The binder covered a mixed surface of a polymerase nucleotidyl transferase domain-containing protein, where aromatic and aliphatic side chains on helices and loops accompanied a group of acidic residues.

Target sequence: MDERVREIIKRIVEEADPDKVILFGSRAKGEGTKWSDYDICVLKSDRVKRNELEKRIYLKLFGIGVPVDIIVETMDRFEELKGNKFLIYHEIARYGRTIYEK

Starting nanobody: EVQLVESGGGVVQPGGSLRLSCAASGFTLSDYNMYWYRQAAGIERELIASITRLGVIAYVDSVKGRFTISRDNSENTMYLQMNSLRAEDTGLYYCAKGARSLRGGRLIARDYFSVWGQGTLVTVSS

Numbering is sequential along each chain and follows no antibody scheme. All structures and outcomes here were predicted by computation, and none was checked by experiment.

Round 1 introduced L107I/Y112K in CDR3, where L107 grazed target F86, L87 and I88, and Y112 had no lasting contact. The pair left the nanobody a stronger predicted binder and became the baseline, the design on which further mutations were made. I107 settled against target L87 and I88 and made a backbone hydrogen bond with F86, while K112 brushed target S26 and E31. This round alone could not divide the credit.

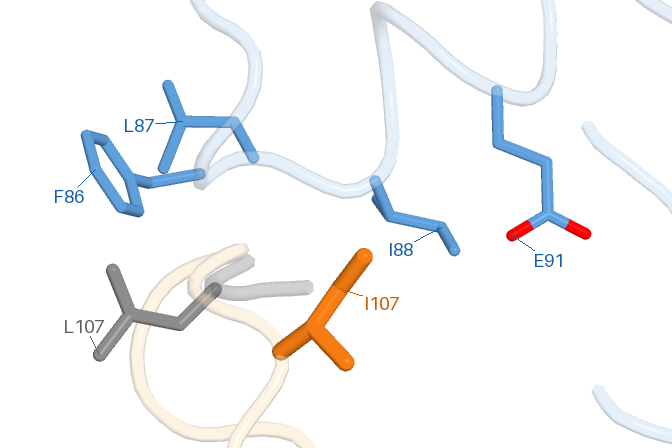
L107I beside target F86, L87 and I88, with the old side chain gray, the new one orange and target residues blue. Throughout, dashed lines are the polar contacts of just the one model drawn; the discussion ignores those that don't recur across predictions.

Round 2 tried L102Y in CDR3, whose leucine lay against target I71 and I88. Afterwards the modelled binder held on more tightly than the baseline, and the mutation was kept. Tyrosine retained those contacts, reached target F24 and hydrogen-bonded to D69. A ring tipped with a hydroxyl probably suited this border between hydrophobic and acidic surface.

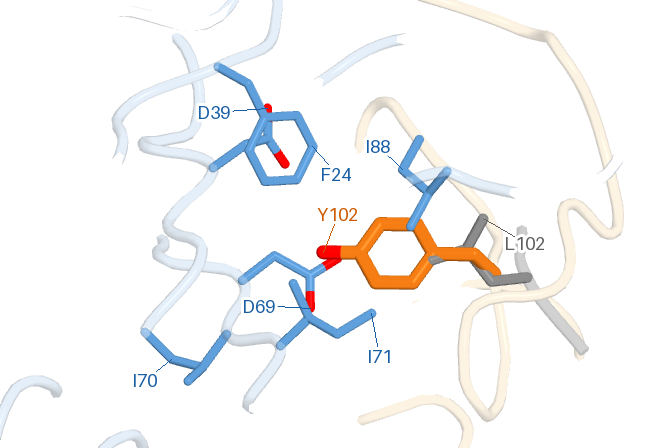
L102Y among target F24, D69, I71 and I88.

Round 3 made Y35F in CDR1, where tyrosine rested on target P67. The prediction placed it far below the baseline. Phenylalanine still met P67, but binder G105 and I107 lost their backbone hydrogen bonds to the target. The hydroxyl apparently mattered, although the local contacts did not explain so large a drop.

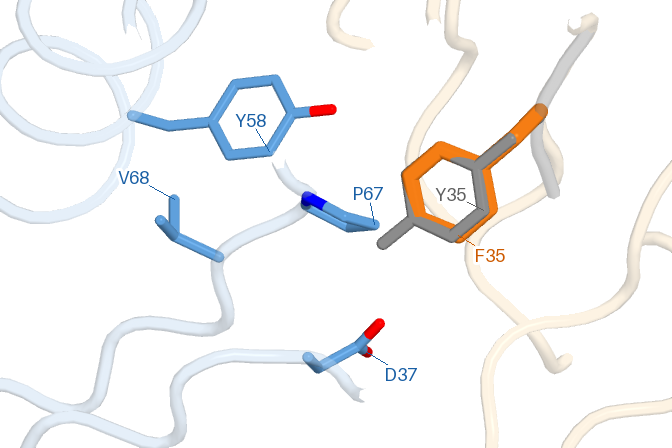
Y35F near target D37 and P67.

Round 4 tested R100P, replacing a CDR3 arginine that formed salt bridges with target D39 and E91. The variant was expected to bind less tightly than the baseline. Proline only skimmed target D39 and D69, and the loss of charge pairing was the likely cost.

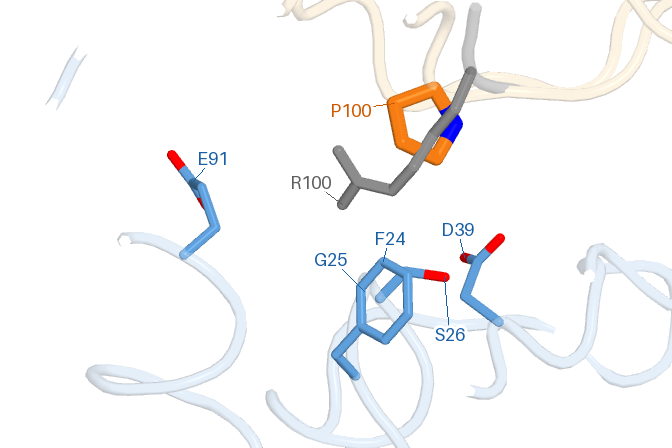
R100P near target D39 and E91.

Round 5 brought Y102R, exchanging the tyrosine that touched target F24, I71 and I88 and bonded to D69. Predicted affinity sank below the baseline. Arginine found no stable partner despite the nearby acids, suggesting that this site rewarded hydrophobic packing more than positive charge.

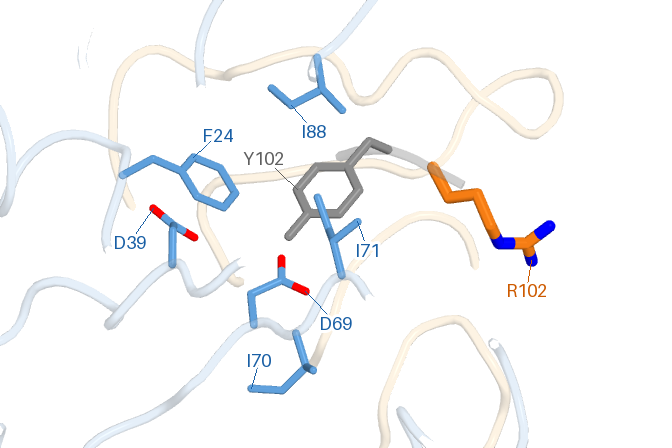
Y102R among target F24, D69, I71 and I88.

Round 6 returned with R100E to the arginine bridging target D39 and E91. With glutamate there, the binder was predicted to bind far less avidly. The new carboxylate sat close to target D39, and binder I107 and R110 lost hydrogen bonds to the target backbone. Turning attraction into repulsion plausibly explained why this cost more than neutral proline had.

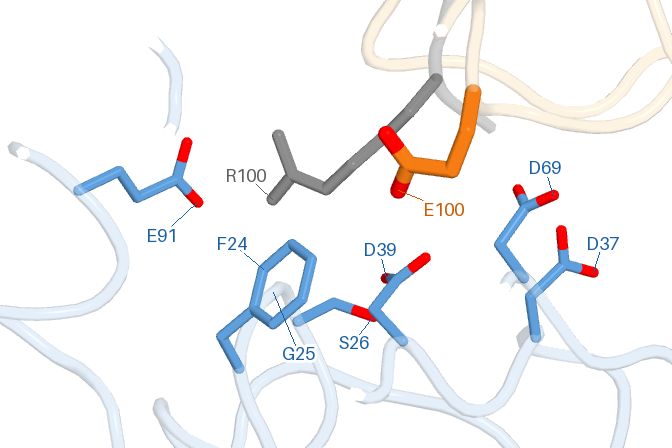
R100E near target D37, D39, D69 and E91.

Round 7 made S50D in CDR2, where serine hydrogen-bonded to target Y58 and touched F62. This left a weaker binder in the model. Aspartate kept both contacts and added packing against Y58, while binder Y35 gained a hydrogen bond to target D37. The contacts did not explain the loss, though shielding a charge from water beside aromatic rings may have been costly.

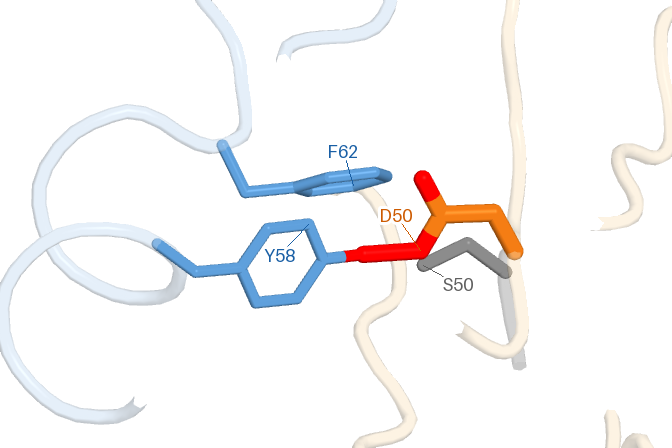
S50D beside target Y58 and F62.

Round 8 tried G105I at a CDR3 glycine whose backbone bonded to that of target I88. The computation ranked it below the baseline. Isoleucine preserved the bond and reached target L87 and Y89, but binder Y102 lost target F24 and binder I107 lost its packing against target F86. The added bulk may have disturbed the rest of the loop.

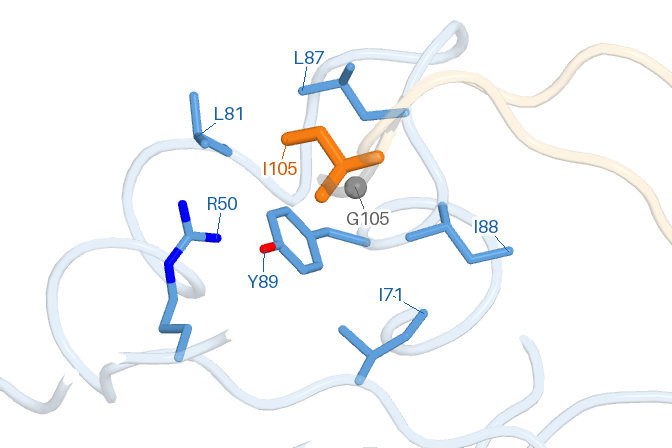
G105I beside target L87, I88 and Y89.

Round 9 introduced N33R in CDR1, where asparagine lightly touched target V68 and D69. This variant was expected to bind much less tightly than the baseline. Arginine lay against target Y58 and formed a salt bridge with D69, while binder R53 lost its own bridge to that acid. The newcomer seemed to displace an existing partner, and some CDR3 contacts went too.

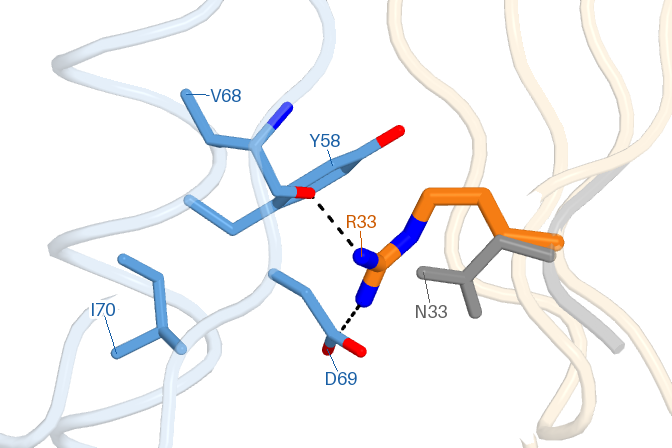
N33R near target Y58, V68 and D69.

Round 10 combined A58G/I107P. Binder A58 had rested on target F62, and binder I107 on target F86, L87 and I88, with a backbone bond to F86. Computed affinity fell far below the baseline. Glycine hardly reached F62, proline shifted to target I71, I88 and Y89, and binder R53 switched from target D69 to E54. The interface appeared to rearrange, but neither mutation could be blamed alone.

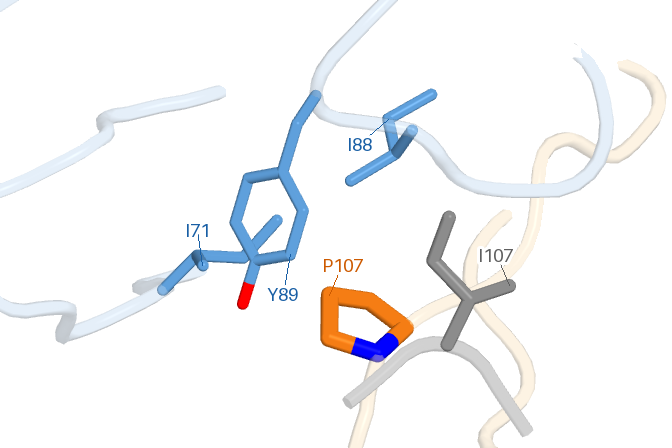
I107P near target I71, I88 and Y89, with the old binder laid onto the new pose.

Round 11 made G98S in CDR3, at a glycine in marginal contact with target D37. With serine, the binder was predicted to bind more avidly, and this became the baseline. Serine itself still only grazed D37, but binder Y35 now hydrogen-bonded to that acid, binder Y102 bonded to target D39, and binder R100 met target G25. The benefit was probably indirect, through the positioning of neighbors, and came even though binder I107 lost its contacts with target F86.

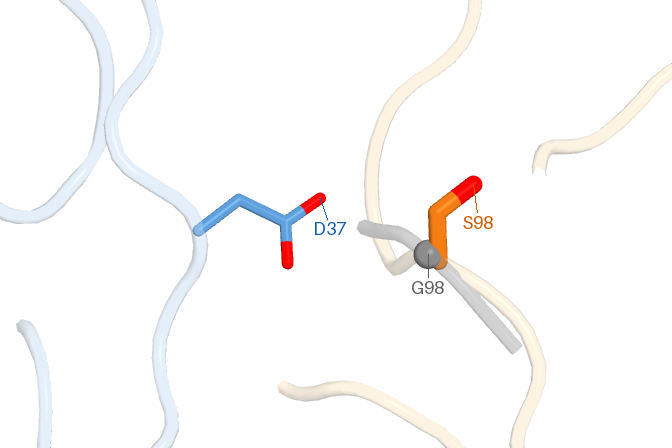
G98S beside target D37.

Round 12 tested I107L, restoring leucine where isoleucine lay against target L87 and I88. The reversal left a weaker predicted binder. Leucine made no persistent contact, so the branch close to the backbone in isoleucine probably fitted this surface better. This isolated a contribution from one of the first round's mutations.

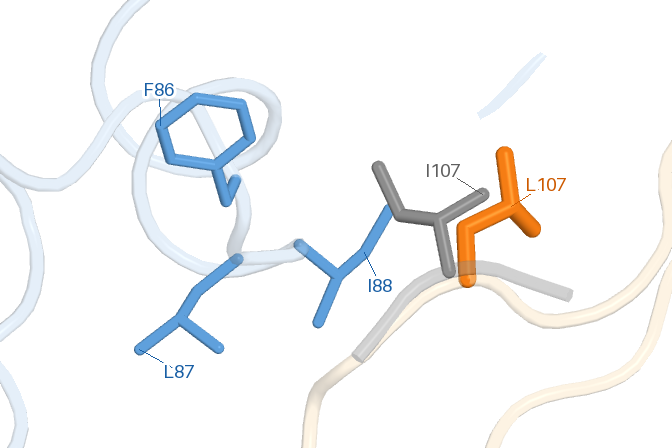
I107L beside target F86, L87 and I88.

Round 13 paired R53H/I107L, altering the CDR2 arginine that bridged to target D69 and the isoleucine on target L87 and I88. The modelled binder then held on more loosely than the baseline. Histidine had no regular partner, and leucine only brushed I88. Losing the salt bridge may have hurt, but I107L was already unfavorable alone, so the share due to R53H remained uncertain.

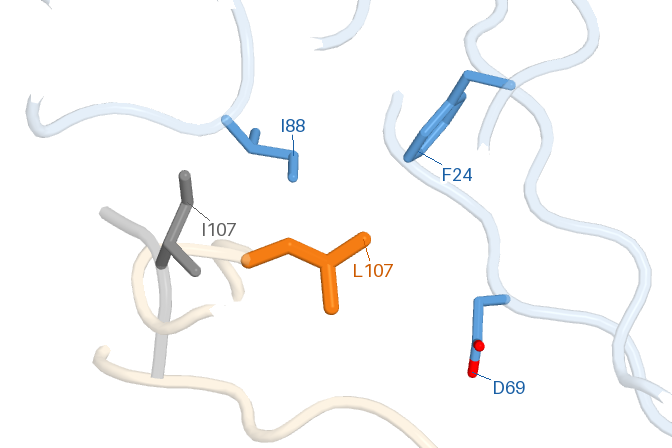
I107L with target F24, D69 and I88, the old binder overlaid on the new pose.

Round 14 tried K112L at the CDR3 lysine lying against target E31. The prediction put it below the baseline. Leucine did not engage the target, and binder N33, R100 and Y102 each lost a contact, although new hydrogen bonds appeared. A long, positive side chain probably suited the neighborhood of E31 better, even without a salt bridge.

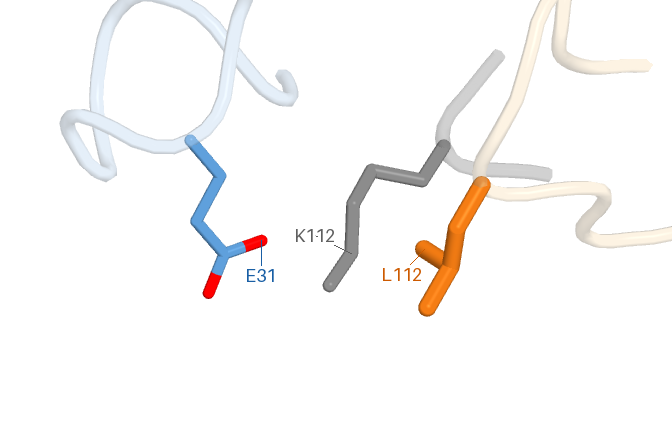
K112L near target E31.

Round 15 made G105E at the glycine bonded to the backbone of target I88. The variant was expected to bind far less tightly than the baseline. Glutamate lost that bond and merely skimmed target L87, and the bridge from binder R53 to target D69 disappeared. Together with G105I, this suggested that the loop needed the small size or backbone freedom of glycine.

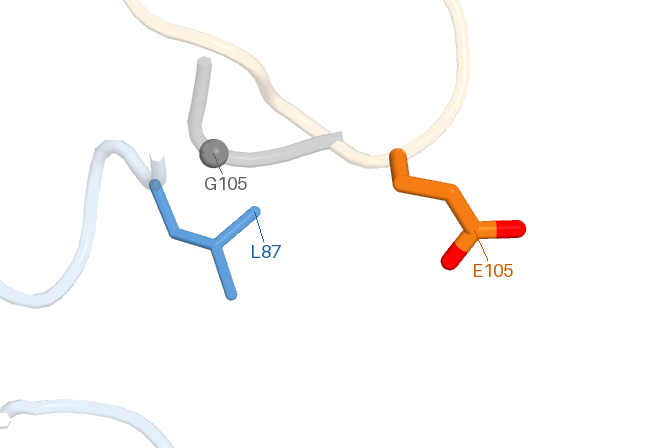
G105E near target L87, with the old binder superimposed on the new pose.

Round 16 introduced T52V in CDR2, where threonine rested against target Y58. Predicted affinity dropped below the baseline. The similarly shaped valine still met Y58, but binder N33 and Y102 lost their hydrogen bonds to target D69 and D39, respectively. The threonine hydroxyl may have helped position the loops, though the contacts showed no direct cause.

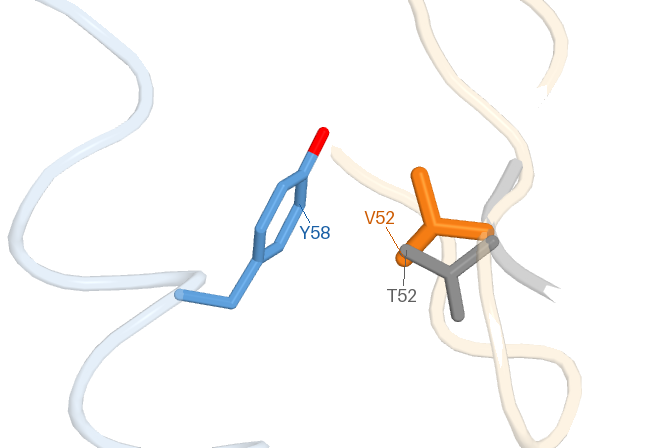
T52V beside target Y58.

The best design was therefore that of round 11, carrying G98S/L102Y/L107I/Y112K. It was predicted to bind far better than the starting nanobody, with a confidently modelled interface.

Final sequence: EVQLVESGGGVVQPGGSLRLSCAASGFTLSDYNMYWYRQAAGIERELIASITRLGVIAYVDSVKGRFTISRDNSENTMYLQMNSLRAEDTGLYYCAKSARSYRGGRIIARDKFSVWGQGTLVTVSS

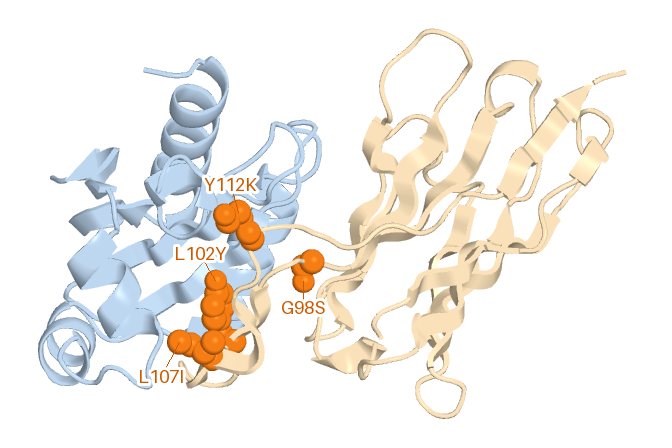
The final complex, with the target pale blue, the binder pale orange and side chains that differ from the start as orange spheres.

For this target, the predictions favored positive charges and hydrogen-bond donors facing the acids: binder R100 against target D39 and E91, binder R53 and N33 against target D69, the hydroxyl of binder Y35 against target D37, and binder K112 beside target E31. For the hydrophobic patch around target F24, I71, L87 and I88, they favored a CDR3 with tyrosine at 102, isoleucine at 107 and glycine at 105, apparently helped by serine at 98. Beside target Y58, the small, neutral, hydroxyl-bearing S50 and T52 of the binder were preferred. Framework contacts with target W35 and F62 persisted, but those binder positions were never varied.

The predictions disfavored acids at binder positions 50, 100 and 105, arginine at 33 or 102, proline at 100, bulk at 105, leucine at 107 or 112, and removal of the hydroxyl at 35 or 52. They also warned against judging a mutation by its own new contacts, since several such gains accompanied a poorer predicted interface overall.